Shaping a nanobody against a bacterial YncE family protein

A leucine in a surface loop, with a glutamate nearby in the sequence and another in a neighbouring loop, marks the site considered here on a bacterial YncE family protein. All structures and outcomes are computed rather than measured, each effect reflecting how a predicted complex is rated at its interface.

The target sequence is: MYAQSLFKIDIDAGTSELVMNTTLRPRHLNVTEDGKTLYMTVSSANTIYKIDTETDEIVDEVSPGLEPRSVTLSPDETALYVVNYNEATVSKIRTSDMTVIQKVNVDADPIGIDYDPVTNTVWVACYNGAIYVFDDQSTPL

The starting nanobody is: QVQLQESGGGLVQPGGSLRLSCAASGSISSFKELGWYRQPPGKQREWVATIDNGGSTLYADSVKGRFAISRDNAKNTVYLQMNDLKPEDTAVYYCNAQSRSSNSWGQGTQVTVSS

Co-folded model of the target and the binder:
């Protein structure tokens, strides 16, 4: 049973709070180190929402590509990287204004993404078993 | 939801040029992203180019320097100028408009590059 909603859970109290109904399929979340900003991919909306966690409001959004799934932040949190499953691309997004500043084709079914801060590389896992690695020394923000 | 219709495809020799048009049934000025995709014979659809509502453009490496995406908001039309065409550019080309909750696709226009 799928609720298509975002919930906030207080683990110590064992309670949950409905934050919003998405009406479309939310897929992945990524939160900033300070906990104040949440990024949520909504696959069937082809959207990433930028959410203020204090107010629980959507404060910005971007259309990164078709069927966004996994998302990760750069270590300095100035960029998001998202896999777009239904177009086989990865998008780089500047977080300050939620703008797609780079997109690359991967020729696979990308489902997972992560940032390696030691090498400054972005790692993409594809459903067909391929792994792509990209150097994050492209366009400055 | 806006409807999109591509035109301008055809048969062209290597090194030639084509200009694709994508006419929208409504305003394109409110979409955050407009783009072109292509599906080569027997292969999955791939991204070609996008233009955002601020006019910034991005291109796939395989077409960079040869293709130019543009938009005319007054005519509700998106264009793809394709220069120096190669056999590997042979594909059905699709226009796409992306919004917050959905996207719109055209029916596609065939581009064939052969000698």
């Amino acid at each position: 049973m799928y609720a298509q909603s975002l919930f906030k859970i207080d683990i110590d109290a064992g309670t949950s709070e409905l934050v919003m109904n998405t009406t479309l399929r939310p897929r992945h979340l990524n939160v900033t180190e300070d906990g104040k900003t949440l990024y949520m991919t909504v696959s069937s909306a082809n959207t990433i929402y930028k959410i203020d966690t204090e107010t629980d409001e959507i404060v910005d959004e971007v259309s990164p590509g078709l069927e966004p799934r996994s998302v990760t932040l750069s270590p300095d949190e100035t960029a998001l990287y998202v896999v777009n499953y239904n177009e086989a691309t990865v998008s780089k997004i500047r977080t300050s204004d939620m703008t797609v500043i780079q997109k690359v084709n991967v020729d696979a079914d990308p489902i997972g993404i992560d940032y390696d801060p030691v090498t400054n590389t972005v790692w993409v896992a594809c459903y067909n078993g391929a792994i792509y690695v990209f150097d994050d020394q492209s366009t400055p923000l | 939801q806006v409807q999109l219709q591509e035109s301008g495809g055809g048969l062209v020799q290597p090194g030639g040029s084509l200009r694709l048009s994508c006419a929208a049934s409504g305003s394109i000025s409110s979409f955050k992203e407009l783009g072109w995709y292509r599906q080569p014979p027997g292969k999955q659809r791939e991204w070609v180019a996008t233009i955002d509502n601020g006019g910034s453009t991005l291109y796939a490496d395989s077409v960079k320097g040869r293709f130019a995406i543009s938009r005319d908001n007054a005519k509700n039309t998106v264009y793809l100028q394709m220069n120096d065409l190669k056999p590997e550019d042979t594909a059905v080309y699709y226009c796409n408009a992306q919004s917050r909750s959905s996207n719109s696709w055209g029916q596609g226009t065939q581009v064939t590059v052969s000698s």

Numbering is sequential along each chain and follows no antibody scheme. In the starting model, the binder's framework sets Trp105 against that leucine, target Leu66, and Trp47 across target Thr89, Lys103 and Asn105. Framework Tyr37 and Arg45 form hydrogen bonds to target Glu87 and the Asn86 backbone, respectively. From the binder's CDRs, Lys32 and Arg100 form salt bridges with target Glu61, while Leu58 rests on the target strand carrying Val100, Ile101 and Gln102.

The first design, Q98N in CDR3, gives a large predicted gain in binding. Binder Gln98 lies against target Gly65 and Leu66, whereas Asn98 keeps only Leu66, and binder Lys32 now reaches target Ser63. The shorter amide may let the surfaces settle together more comfortably, although the contacts hardly explain so large an effect. Q98N is carried forward.

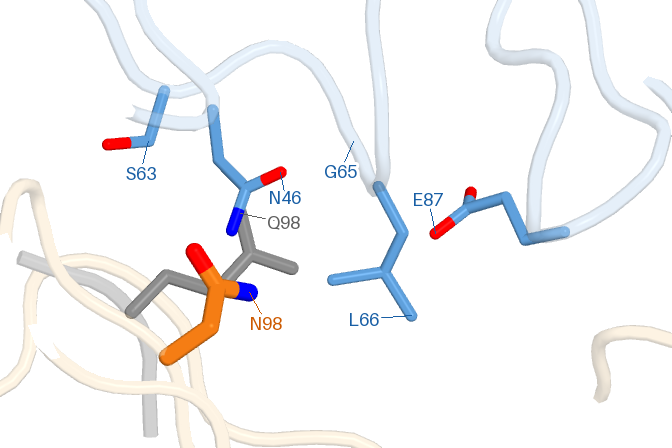
Q98N beside target Ser63, Gly65 and Leu66, with the old side chain gray, the new one orange and target residues blue. The close-ups each come from a single predicted structure, whose polar contacts are dashed; the text counts only contacts that most of the models share.

With E33L+L58F, predicted affinity falls steeply, and the binder can no longer be placed reliably. Replacing Glu33 in CDR1 removes a like charge near target Glu87, but also a salt bridge to target Lys103. In CDR2, Phe58 brings a larger ring to the strand that leucine covers. Either mutation could be responsible.

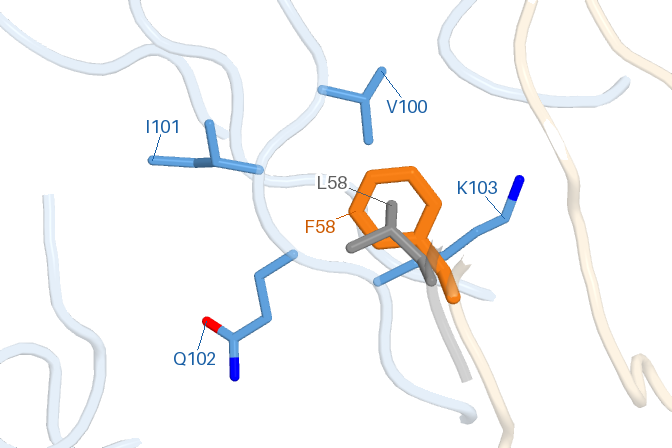
L58F beside target Val100, Ile101, Gln102 and Lys103.

L58F+S99T is also predicted to impair binding severely, again leaving the pose uncertain. Binder Ser99 only grazes target Ala45 and Asn46 beforehand. Suspicion therefore falls on the phenylalanine shared with the previous design, though it is never tested alone.

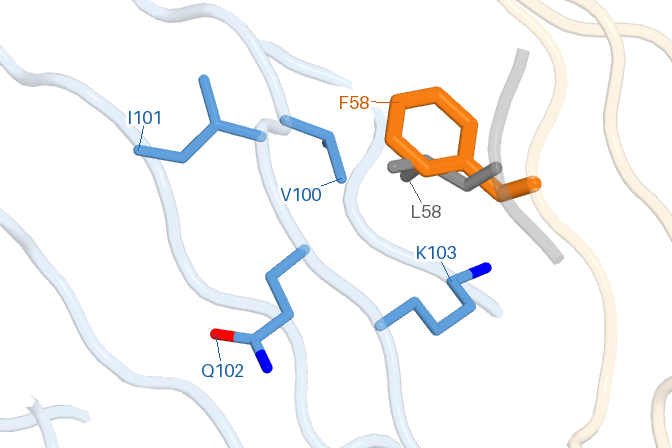
L58F against the target strand from Val100 to Lys103.

For R100Y+N103S, both in CDR3, the predicted effect is negative. Binder Tyr100 trades the salt bridge with target Glu61 for a hydrogen bond and lies against target Thr47, Tyr49 and Glu61. Binder position 103 stays peripheral. Elsewhere, binder Asn98 leaves target Leu66 for Ser63 as Tyr37 gains contact with Leu66, so the loss has no single evident cause.

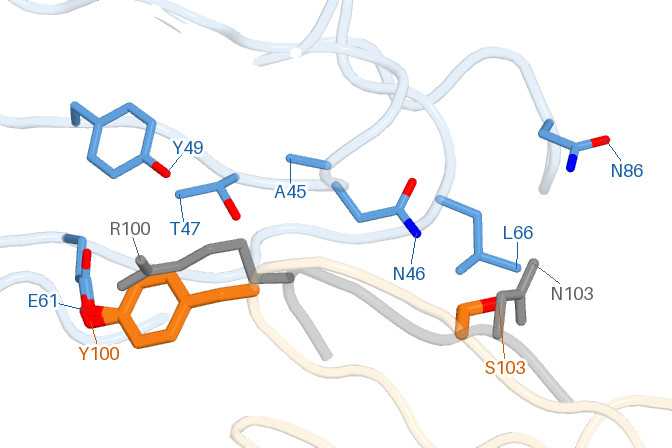
R100Y+N103S with target Asn46, Thr47, Tyr49, Glu61 and Leu66.

The single mutation N96V produces a large predicted loss. Binder Asn96 only brushes target Leu66, yet the valine design has no dependable pose. The contacts do not explain this; asparagine may help to shape the base of CDR3.

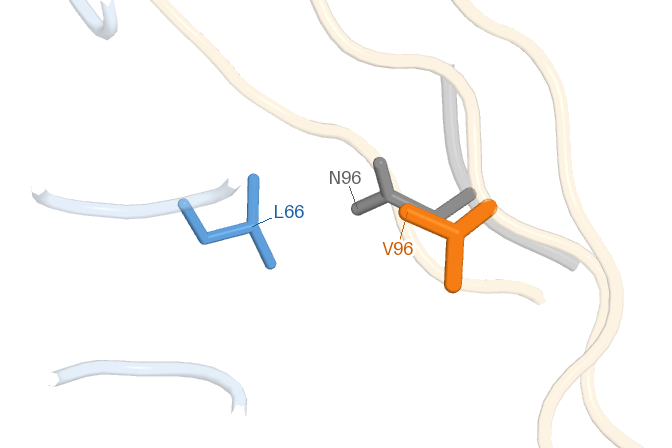
N96V next to target Leu66.

K32H+N98I is predicted to weaken binding greatly. Binder His32 forms a hydrogen bond to target Ser63 but gives up lysine's salt bridge with Glu61. Binder Ile98 touches target Asn46 and Gly65 as well as Leu66. The missing charge, a poorly fitting branched side chain, or both may outweigh the added contact.

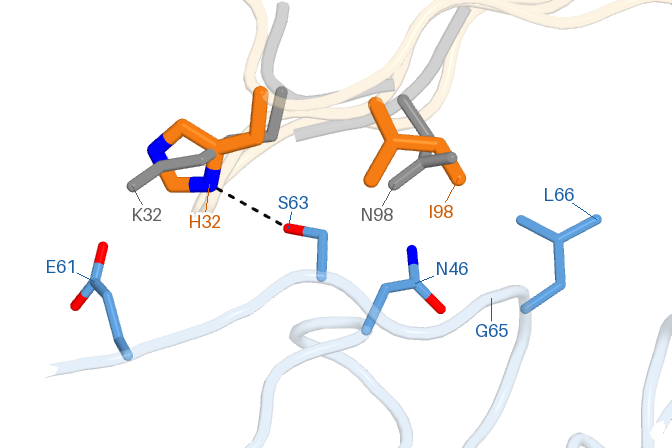
K32H+N98I among target Asn46, Glu61, Ser63, Gly65 and Leu66.

Predicted affinity falls sharply with L58D+N98K, and no trustworthy arrangement of the complex emerges. Both mutations put charges where the binder meets aliphatic groups, around target Val100 and Leu66 respectively. Shielding such charges from water is probably costly.

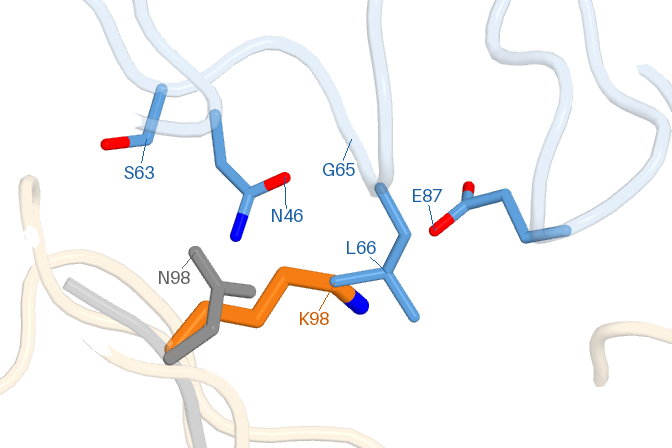
N98K, laid onto the earlier design's pose, near target Gly65, Leu66 and Glu87.

E33A+D52W is predicted to improve binding. Binder Asp52 has no stable partner, whereas Trp52 rests on target Val100 and forms a hydrogen bond to the Ser63 backbone, using both the nonpolar face and the NH of its indole. Binder Ala33 sheds the repulsion from target Glu87 along with the salt bridge to Lys103, and binder Tyr37 and Asn96 close onto target Leu66. The credit cannot be divided, and both mutations join Q98N in the best design so far.

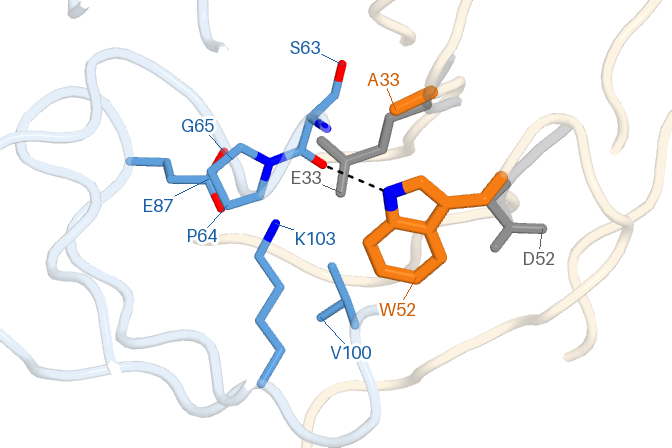
E33A+D52W with target Ser63, Glu87, Val100 and Lys103.

On this background, L58Q has a strongly negative predicted effect, and the binder's placement becomes uncertain. Because the mutation stands alone, it ties the loss to position 58. A polar amide seems a poor substitute for leucine's hydrocarbon against target Val100, Ile101 and Gln102.

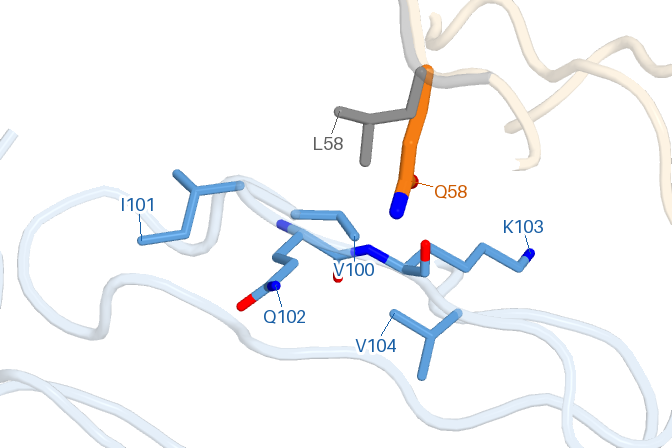
L58Q, superimposed on the earlier design's pose, beside target Val100 to Val104.

Predicted affinity rises with G54D+Y59E in CDR2. Neither original residue has a lasting contact with the target; afterwards, binder Asp54 just reaches target Thr99 and Glu59 still has no partner. Direct contacts leave the gain unexplained. Both mutations are kept in the best design so far.

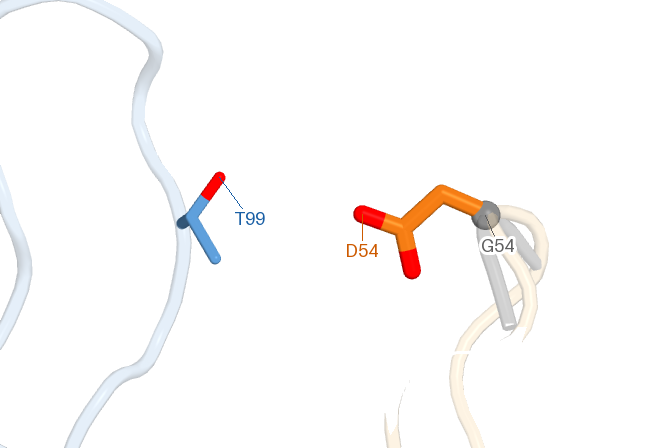
G54D near target Thr99.

L58V+R100F brings a predicted loss. The shorter Val58 meets target Lys103 in place of Val100, Ile101 and Gln102. Binder Phe100 exchanges the salt bridge to target Glu61 for contact with Leu24, Ala45 and Tyr49. Reduced coverage of the strand is a plausible cause, but the ring may contribute too.

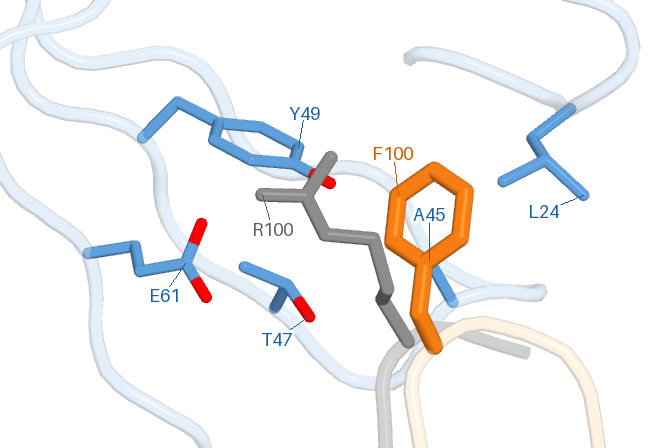
R100F among target Leu24, Ala45, Tyr49 and Glu61.

D54T+N96G is predicted to impair binding. Binder Thr54 loses the faint contact with target Thr99, and Gly96 has no side chain to set against target Leu66. Glycine might also loosen CDR3. New contacts elsewhere, including binder Trp52 on target Lys103, apparently do not compensate.

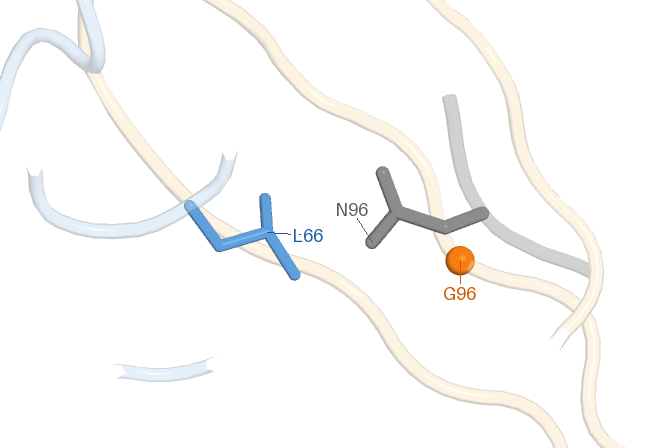
N96G beside target Leu66.

S102N leaves predicted affinity essentially unchanged. Binder Ser102 skims target Asn46 and Asn102 makes no consistent contact, as suits a position at the rim of the interface. The mutation is not retained.

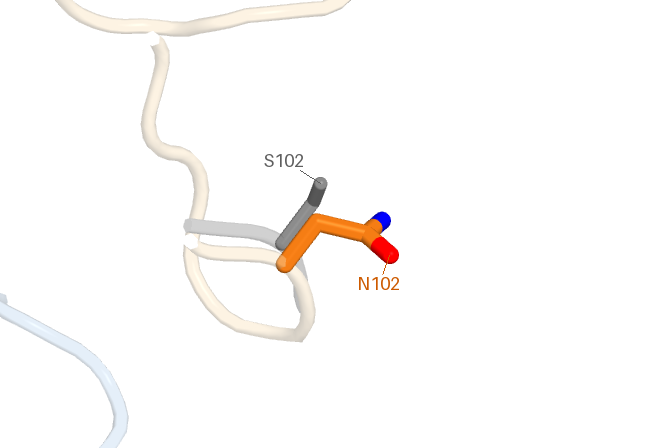
S102N, with no target residue near enough to be drawn.

T50V+L58Q results in a large predicted loss. Binder position 50 makes only glancing contact with target Lys103 in either form. Binder Gln58 forms a hydrogen bond to the backbone of target Ile101 and still touches Gln102, but loses leucine's packing against Val100 and Ile101. Together with L58Q alone, this suggests that a hydrogen bond cannot replace that nonpolar fit.

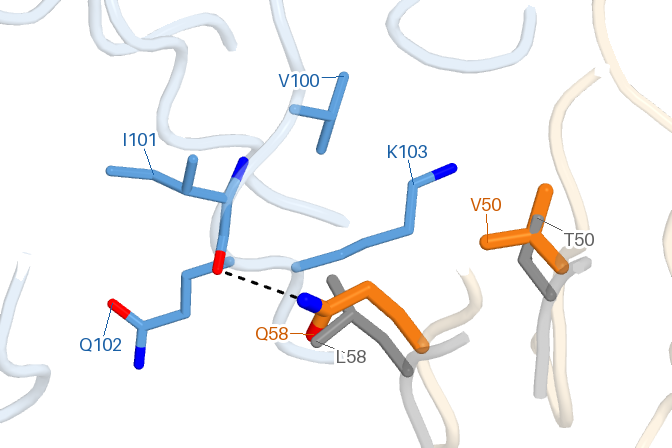
T50V+L58Q with target Val100, Ile101, Gln102 and Lys103.

The predicted effect of K32R+S102E is neutral, and neither mutation is adopted. Binder Arg32 preserves lysine's packing and salt bridge with target Glu61, while Glu102 loses only a marginal contact with target Asn46. Either positive side chain appears to serve at position 32.

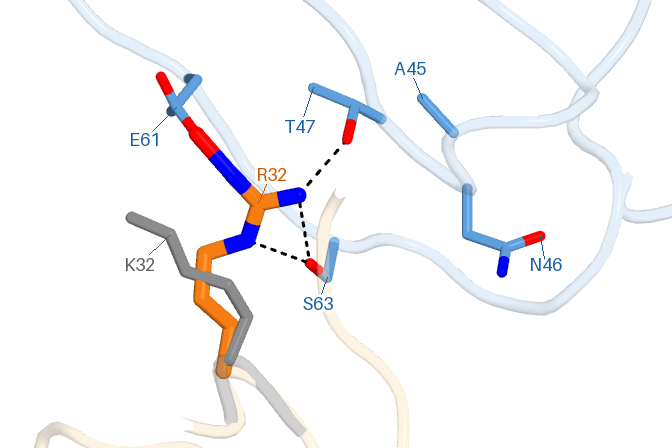
K32R near target Thr47, Glu61 and Ser63.

With R100V, predicted binding stays about the same, and arginine is retained. The binder's valine gives up the salt bridge to target Glu61 and lightly touches the patch around Leu24, Ala45 and Tyr49. That bridge seems dispensable, perhaps because binder Lys32 still pairs with Glu61 and adds a hydrogen bond to target Thr47. Its removal alone is therefore unlikely to explain the losses in the designs with tyrosine or phenylalanine here.

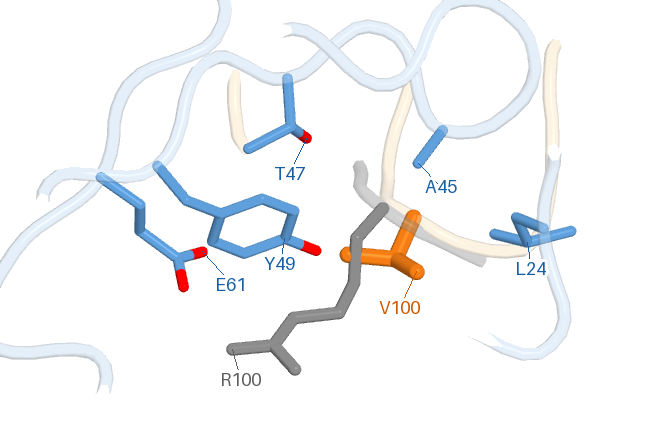
R100V with target Leu24, Ala45, Thr47, Tyr49 and Glu61.

The best design overall is E33A+D52W+G54D+Y59E+Q98N, with a confidently modelled interface and a large predicted gain over the starting nanobody.

Its sequence is: QVQLQESGGGLVQPGGSLRLSCAASGSISSFKALGWYRQPPGKQREWVATIWNDGSTLEADSVKGRFAISRDNAKNTVYLQMNDLKPEDTAVYYCNANSRSSNSWGQGTQVTVSS

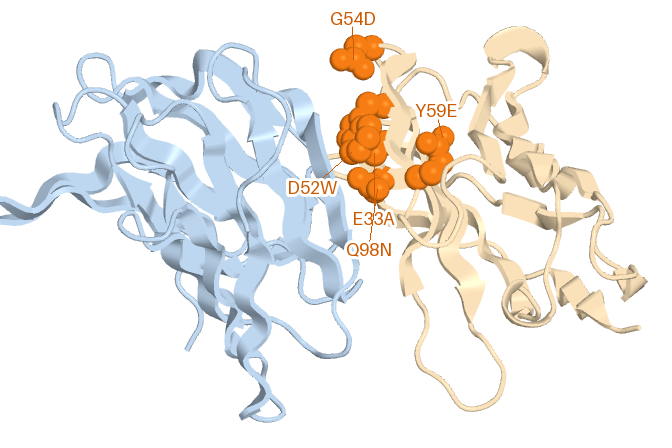
The whole final complex, with the target pale blue, the binder pale orange and side chains that differ from the start as orange spheres.

The predictions favor a binder that surrounds target Leu66 with Tyr37, Trp105 and the small amides of Asn96 and Asn98, and that covers the target strand from Val100 to Gln102 with Leu58. Asparagine at 98 is the only gain traced to a single mutation, and every design that replaces Leu58 or Asn96 is predicted to bind more weakly. Framework Tyr37, Arg45, Trp47 and Trp105 make contacts in both the starting and final models, although no mutation tests them.

Around this core, the predictions favor lysine or arginine at binder position 32 facing target Glu61, tryptophan at 52 together with alanine at 33, and, for unclear reasons, the acidic pair at 54 and 59. Binder position 102 tolerates polar substitutions, and 100 accepts valine. The changes to avoid are glutamine at 58 and valine at 96 and, on the less certain evidence of paired mutations, larger, shorter or charged side chains at 58, glycine at 96, isoleucine or lysine at 98, and aromatic rings at 100.